# Nanobody replacements against an anti-sigma factor antagonist

The target was an anti-sigma factor antagonist from Micrococcales, possibly a single domain of the protein. The nanobody's site comprised a strand and a neighbouring helix. All structures and binding effects described here came from computation rather than measurement.

Target sequence: MGRLRPRGVERDHPGRALSWPQGPVHRRKADRPVNLTVTSGSAYAVIALEGRLTAPGVPRLRSAISELVDGGSNRVVIDLAGTEFVDSSGLGALIGGLKSARLAGGDLRIARVTEPVRRVLKLTNLDRVLREYDTVEAAFDER

Starting nanobody: DVQLQASGGGSVQAGGSLRLSCVASQNIDKLVSWGWYRQVPGSQRERVALIGKGFIIYAGSVEGRFTISRDNAKNSIYLQMNNLKPEDSAVYYCRALHDNVYWGQGTQVTVSS

The predicted pose of the binder on its target:
Amino acid sequence: MGRLRPRGVERDHPGRALSWPQGPVHRRKADRPVNLTVTSGSAYAVIALEGRLTAPGVPRLRSAISELVDGGSNRVVIDLAGTEFVDSSGLGALIGGLKSARLAGGDLRIARVTEPVRRVLKLTNLDRVLREYDTVEAAFDER
Amino acid sequence: DVQLQASGGGSVQAGGSLRLSCVASQNIDKLVSWGWYRQVPGSQRERVALIGKGFIIYAGSVEGRFTISRDNAKNSIYLQMNNLKPEDSAVYYCRALHDNVYWGQGTQVTVSS
């Protein structure tokens, strides 16, 4: 069972069980926001992720996609080579980005998916909507 | 509401470097994004580099050659432009997004062969 564990407790939730972070203990070690490197080109833009794609990183990923799409870059590749973990919030951000790109007449595709993340995509049936590609260059290569 | 003052343009030979600066009139913590666009006569402005909250966007044509940075204490961003090429010649504009989009005055960059 390689599923993410969003059940019952969200890591960034404020609303229900009070978790912690920490008595005073911080959760920063486990929930560092993913690092993003973004390059926009004429054919497509690339967002390369490094680290864990979880709730703390969702706002920055959504904002990066919004800036790309609003600026006319509606074909987006998410390069996942540096990401070995994704939770339900991270999956939601990818799906939200897909919707945004498609509404703007483009698409969002994923590339260089690691085995742990691939297992999560299959278990959640999101591999049906987020087609993976072996390389970034192949993602928008003619169809 | 937000006033932006850009500077640092000039003339340089291909392979040279320039550093652009942009100073904001207000605290930059509230900006959604802040960066540089450029425009060649007869074309639309194109994004060159932009700092958002937790990310940076570079145009592919400048990646590896240009570096955007921020100095919060001076309410400033900078664009370090290395290995300049003639196709980098343009008017460069500082752009900030808060409640609206704000533009600074352009600064000319001219790169000669």
């Amino acid at each position: 069972m390689g599923r993410l564990r969003p059940r019952g407790v969200e890591r960034d939730h404020p609303g229900r069980a009070l978790s912690w972070p920490q008595g005073p203990v911080h959760r920063r070690k486990a929930d560092r926001p993913v690092n993003l490197t973004v390059t926009s080109g004429s054919a497509y833009a690339v967002i390369a992720l490094e680290g864990r794609l979880t709730a703390p990183g969702v706002p920055r990923l959504r904002s990066a996609i919004s800036e790309l799409v609003d600026g006319g870059s509606n074909r987006v590749v998410i390069d996942l080579a540096g990401t070995e973990f994704v939770d339900s919030s991270g999956l939601g951000a990818l799906i939200g980005g897909l919707k945004s790109a498609r509404l703007a007449g483009g698409d969002l595709r994923i590339a260089r998916v690691t085995e742990p993340v691939r297992r999560v995509l299959k278990l959640t049936n999101l591999d049906r909507v987020l087609r993976e590609y072996d390389t970034v260059e192949a993602a928008f290569d003619e169809r | 509401d937000v006033q932006l003052q850009a500077s640092g343009g000039g003339s340089v030979q291909a392979g040279g470097s320039l550093r652009l600066s942009c100073v904001a009139s207000q605290n930059i913590d509230k900006l959604v994004s802040w960066g540089w666009y450029r425009q060649v006569p007869g074309s639309q402005r194109e994004r060159v580099a932009l700092i958002g909250k937790g990310f940076i966007i570079y145009a592919g044509s400048v990646e590896g050659r240009f570096t955007i940075s921020r100095d919060n204490a001076k309410n400033s961003i900078y664009l370090q432009m290395n290995n300049l090429k003639p196709e980098d010649s343009a008017v460069y504009y500082c752009r900030a997004l808060h409640d609206n989009v704000y533009w600074g005055q352009g600064t000319q960059v001219t790169v000669s062969s």

Numbering is sequential along each chain rather than by an antibody scheme. Initially, binder I56, Y58 and G60 made backbone hydrogen bonds with the target strand at V38 and S40. Binder L50, F55 and I57 in CDR2 packed against the helix, while binder S33 and R47 hydrogen-bonded to target E67.

## F55W

The predicted effect of F55W was negative. Binder F55 had rested against target L36, S63, A64 and E67, spanning strand and helix. The candidate could not be placed reliably, so its contacts offered no explanation. The starting design remained the current lead.

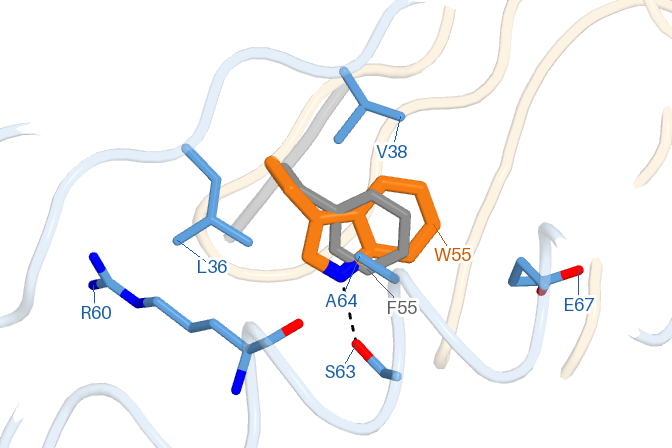
F55W beside target L36, S63, A64 and E67, with the old side chain gray, the new one orange and target residues blue. Here and below, any dashes link polar atoms that lie close in one sampled model; some don't hold up in repeat predictions, and the text doesn't count them.

## G54M, I57H and L97F

Together, G54M, I57H and L97F came out far behind in the prediction. Binder I57 had packed against target V38 and L68, while binder G54 and L97 only grazed target R60 and E67, respectively. No dependable pose emerged. Polar histidine may have suited the hydrophobic patch poorly, but its effect was not isolated.

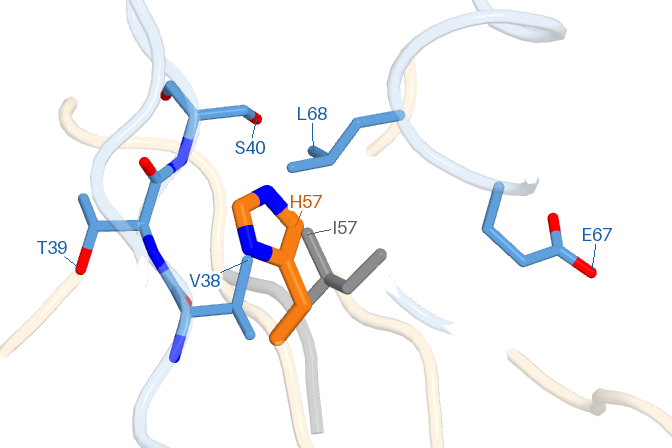
I57H laid onto the earlier design's pose, near target V38 and L68.

## L50H and F55Y

The pair L50H and F55Y was predicted to be very damaging. Both original CDR2 side chains had lain against target E67, and the candidate's position was uncertain. Added polarity may have disturbed that packing at either position.

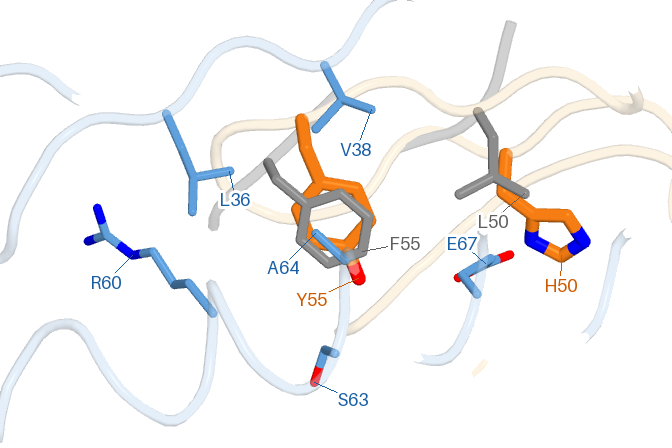
F55Y and L50H with target L36, S63, A64 and E67.

## G54I

With G54I alone, predicted affinity decreased sharply. Binder G54 had only brushed target R60, yet its replacement left no convincing pose. This CDR2 position may have needed glycine's small size or backbone freedom.

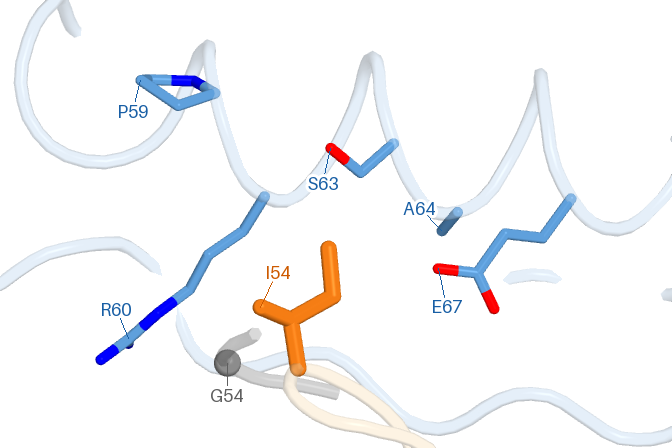
G54I near target P59, R60 and S63.

## F55W and L97K

Combining F55W with L97K was predicted to be advantageous, and this candidate became the current lead. Binder W55 packed against target R60, S63, A64 and E67 and hydrogen-bonded to S63, although the contact with target L36 lapsed. In CDR3, K97 formed a salt bridge with target E67, which leucine had scarcely reached. Binder R47 also gained packing against target L68.

Since F55W alone had fallen behind, L97K made the difference in this pairing, probably by placing a positive charge beside an acidic part of the helix.

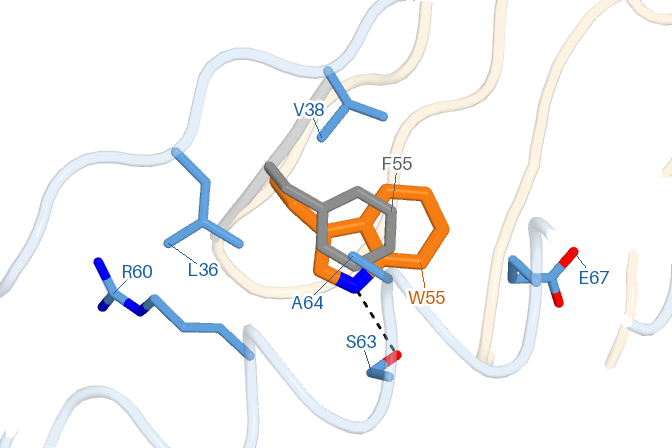
F55W among target R60, S63, A64 and E67.

## I57M

Predicted affinity increased greatly with I57M, which was carried forward. Binder M57 covered the same target residues as isoleucine, V38 and L68. The gains appeared nearby, as backbone hydrogen bonds from binder G54 to target L36 and, restored, from binder I56 to target V38. Flexible, unbranched methionine may have filled the hydrophobic patch while letting CDR2 align better with the strand.

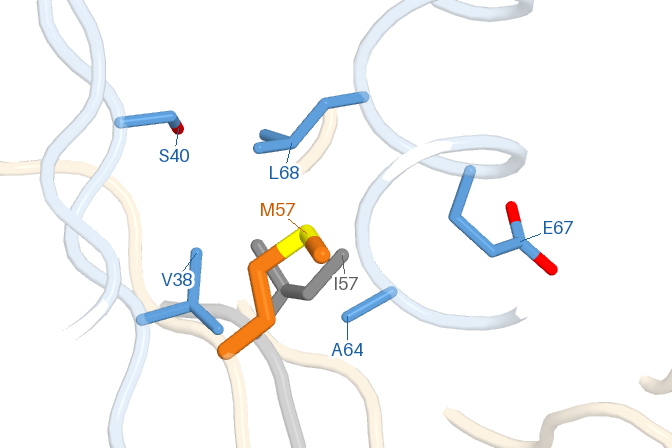
I57M beside target V38, A64 and L68.

## L50P, G54Q and A59S

The CDR2 replacements L50P, G54Q and A59S had a strongly negative predicted effect. In the current lead, binder L50 lay against target E67, binder G54 bonded to target L36, and binder A59 skimmed target T39 and S40. The candidate had no trustworthy placement. Introducing proline or removing glycine could each have distorted the backbone.

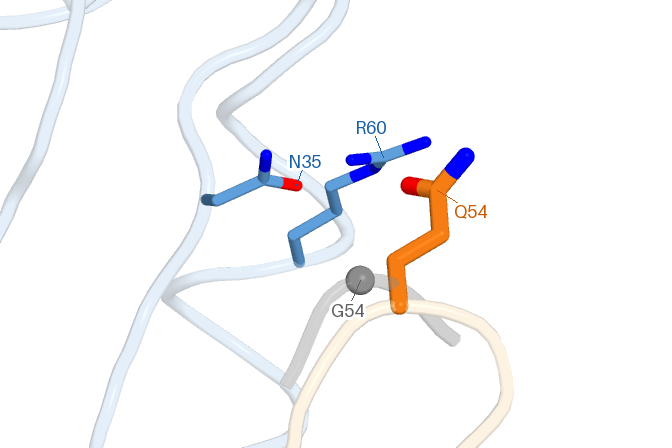
G54Q laid onto the earlier design's pose, near target N35 and R60.

## K53F, G54P and K97R

The candidate carrying K53F, G54P and K97R finished far behind in the prediction. Binder F53 lost lysine's faint contact with target R60. Binder P54 packed against that arginine but gave up the backbone bond to target L36. Binder R97 formed salt bridges with target E67 and D70, where the current lead's lysine bridged only to D70. Disrupted strand pairing may have outweighed those added interactions.

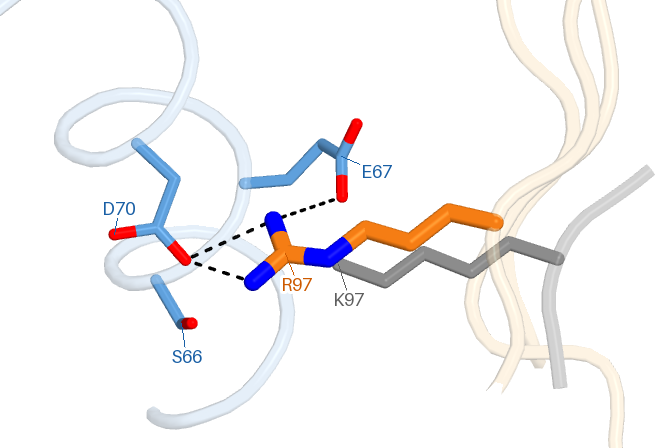
K97R with target S66, E67 and D70.

## G54R and M57L

G54R with M57L was predicted to be very harmful. Binder R54 exchanged the backbone bond to target L36 for a hydrogen bond to target N35, and pressed its positive charge close to target R60. Binder L57 still packed against target V38 and L68. Repulsion and lost pairing were plausible causes, though leucine's branched shape could also have mattered.

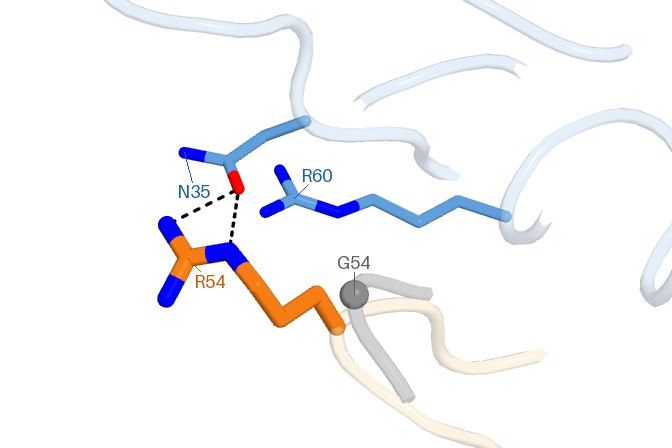
G54R beside target N35 and R60.

## K30S, W55Y and I56L

Predicted affinity decreased with K30S, W55Y and I56L. Binder position 30 in CDR1 made no lasting contact in either form. Unlike tryptophan in the current lead, binder Y55 did not pack against target L36, R60 or E67, though it reached V38 and bonded to the S63 backbone.

Binder L56 kept its backbone bond to target V38, but both it and binder G54 lost theirs to target L36. Binder R47 also released target S73, while binder M57 gained contact with target E67. The interface seemed to have loosened, without any single replacement being clearly responsible.

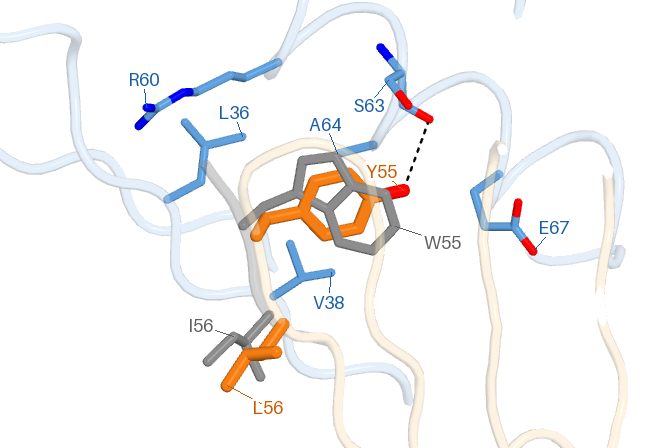
W55Y and I56L with target L36, V38, R60 and S63.

## L50E, K53N and G54A

The predicted effect of L50E, K53N and G54A was strongly negative, and the pose was unresolved. Binder L50 had packed against target E67, so glutamate there may have been repelled. Binder K53 had hardly touched target R60, whereas binder G54 had bonded to target L36, an arrangement that even alanine might have disturbed.

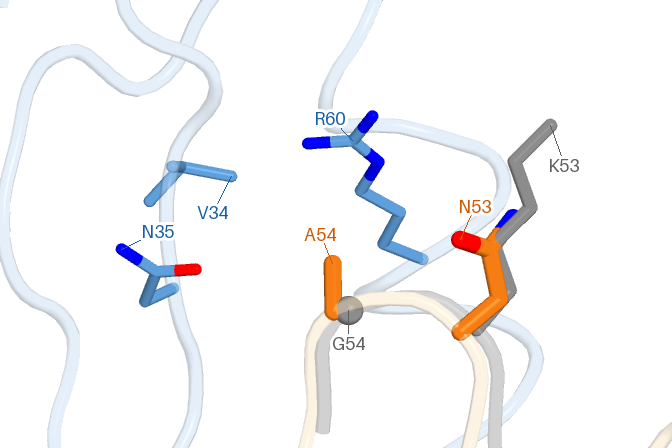
G54A and K53N near target V34, N35 and R60.

## L50R, I56Y and R95Q

Taken together, L50R, I56Y and R95Q were predicted to be damaging. Binder R50 traded packing against target E67 for a salt bridge, while R95Q removed CDR3's bridge from position 95 to that residue. Binder Y56 preserved the backbone bonds to target L36 and V38. The pose shifted, and binder W55 lost its packing against target R60. The new charge pair apparently did not compensate for the other changes.

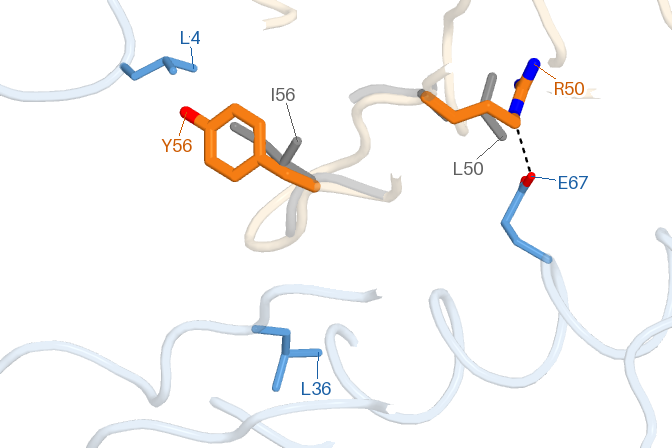
I56Y and L50R with target L4, L36 and E67.

## K53E, N100R and V101L

The combination of K53E, N100R and V101L came out ahead in the prediction, and all three entered the current lead. In a shifted pose, binder E53 formed a salt bridge with target R60, which the like-charged lysine had only grazed. CDR3 positions 100 and 101 made no steady target contact before or after. The charge reversal was the likeliest explanation, although it was not tested alone.

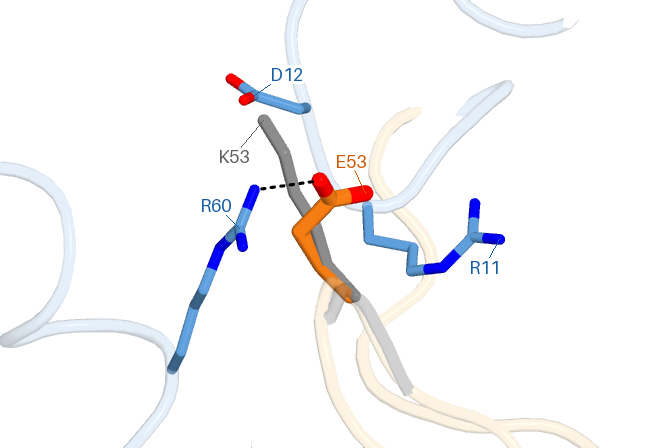
K53E near target R11, D12 and R60, with the old binder laid onto the new pose.

## D29Y

D29Y was predicted to be tolerated, with essentially no change, and was not retained. The pose moved, but neither side chain at this CDR1 position engaged the target consistently.

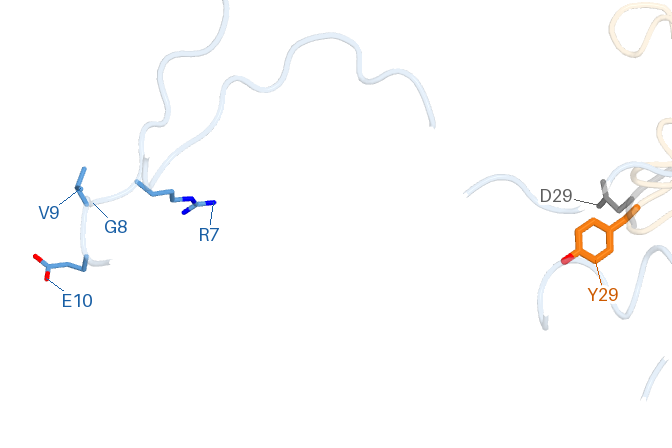
D29Y with target R7, G8, V9 and E10.

## R95N, R100E and Y102A

Predicted affinity stayed about level with the CDR3 replacements R95N, R100E and Y102A, so the current lead stood. Binder positions 100 and 102 had no stable target contacts either way. Target E67 lost its salt bridge to binder R95 and its contacts with binder S33, but in the shifted pose gained a bridge to binder R47 and packing from binder M57. Binder R47 meanwhile left target L68. These exchanges may have roughly cancelled.

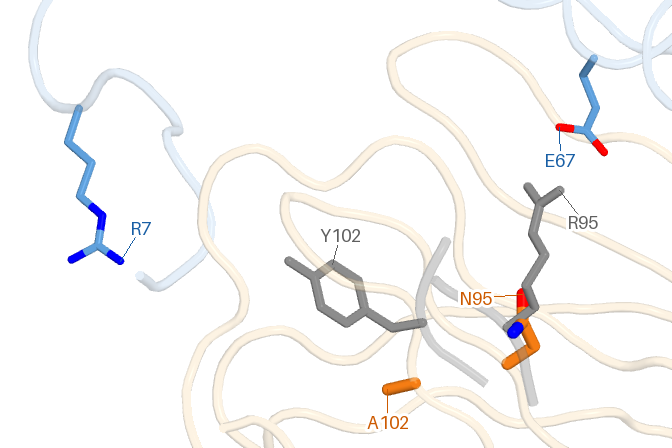
R95N and Y102A with target R7 and E67.

## V32E and W55Y

Pairing V32E with W55Y was predicted to be harmful. In CDR1, E32 lost valine's light contact with target S63 and E67. Binder Y55 kept a hydrogen bond to target S63 but no longer packed against target R60 or E67. As the pose shifted, binder I56 lost its bond to target L36 and binder S33 its packing against target E67, while binder E63 gained a hydrogen bond to target T39. The smaller ring may have covered the helix less well, though added negative charge near target E67 could also have contributed.

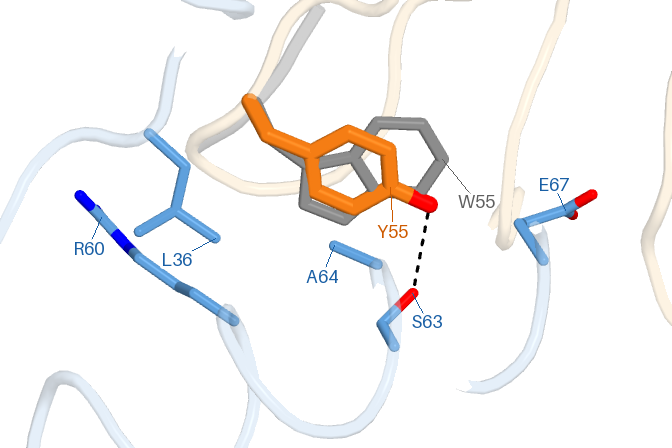
W55Y among target L36, R60, S63, A64 and E67.

## K30S

On its own, K30S was predicted to be harmless but brought no gain, and was not kept. The pose shifted, with binder position 30 still lacking any persistent target contact. This suggested that the earlier loss with K30S, W55Y and I56L had arisen in CDR2.

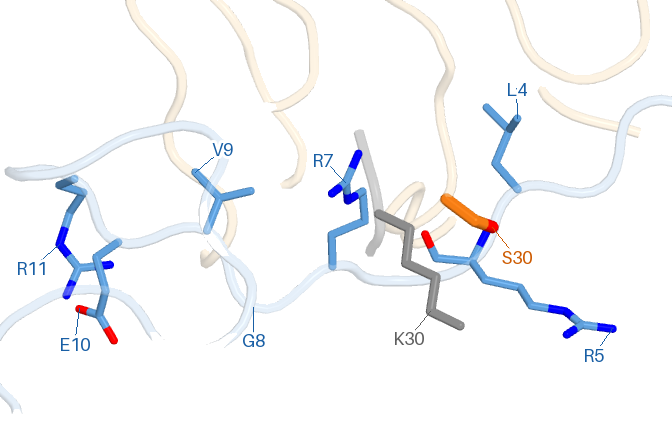
K30S with target R5, R7, E10 and R11.

## The resulting design and the target's preferences

The best design carried K53E, F55W, I57M, L97K, N100R and V101L. It came out far ahead of the start in the prediction, with a confidently modelled interface.

Final nanobody: DVQLQASGGGSVQAGGSLRLSCVASQNIDKLVSWGWYRQVPGSQRERVALIGEGWIMYAGSVEGRFTISRDNAKNSIYLQMNNLKPEDSAVYYCRAKHDRLYWGQGTQVTVSS

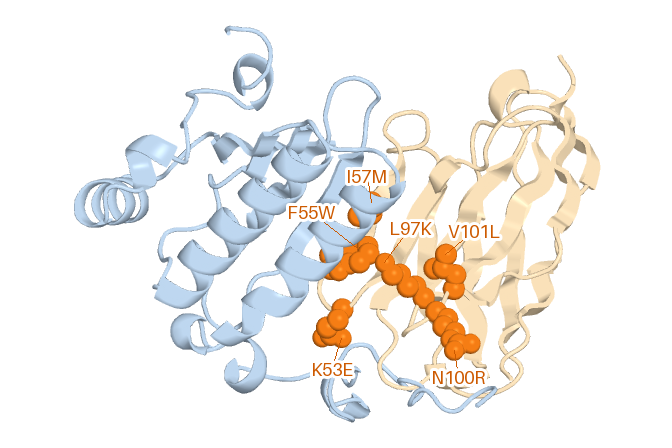
The whole final complex, with the target pale blue, the binder pale orange and side chains that differ from the start as orange spheres.

The predictions favored backbone pairing of binder G54, I56, Y58 and G60 with target L36, V38 and S40. Beside it, they favored flexible, hydrophobic methionine at binder position 57, against target V38, A64 and L68, the clearest gain from a single replacement. Tryptophan at binder position 55 covered the helix broadly, though it had advanced only together with L97K.

Complementary charges surrounded this core: binder E53 faced target R60, and binder K97 faced target E67 and D70. Binder S33, R47, L50 and R95 also engaged target E67, although R95 appeared dispensable when neighbours rearranged. The replacements tried at binder positions 29 and 30 mattered little on their own.

Above all, the predictions favored keeping binder G54, since every candidate replacing it fell far behind. They also argued against charged or polar residues or proline at binder position 50, tyrosine at 55, and histidine or leucine at 57, though less firmly, because those appeared only in combinations.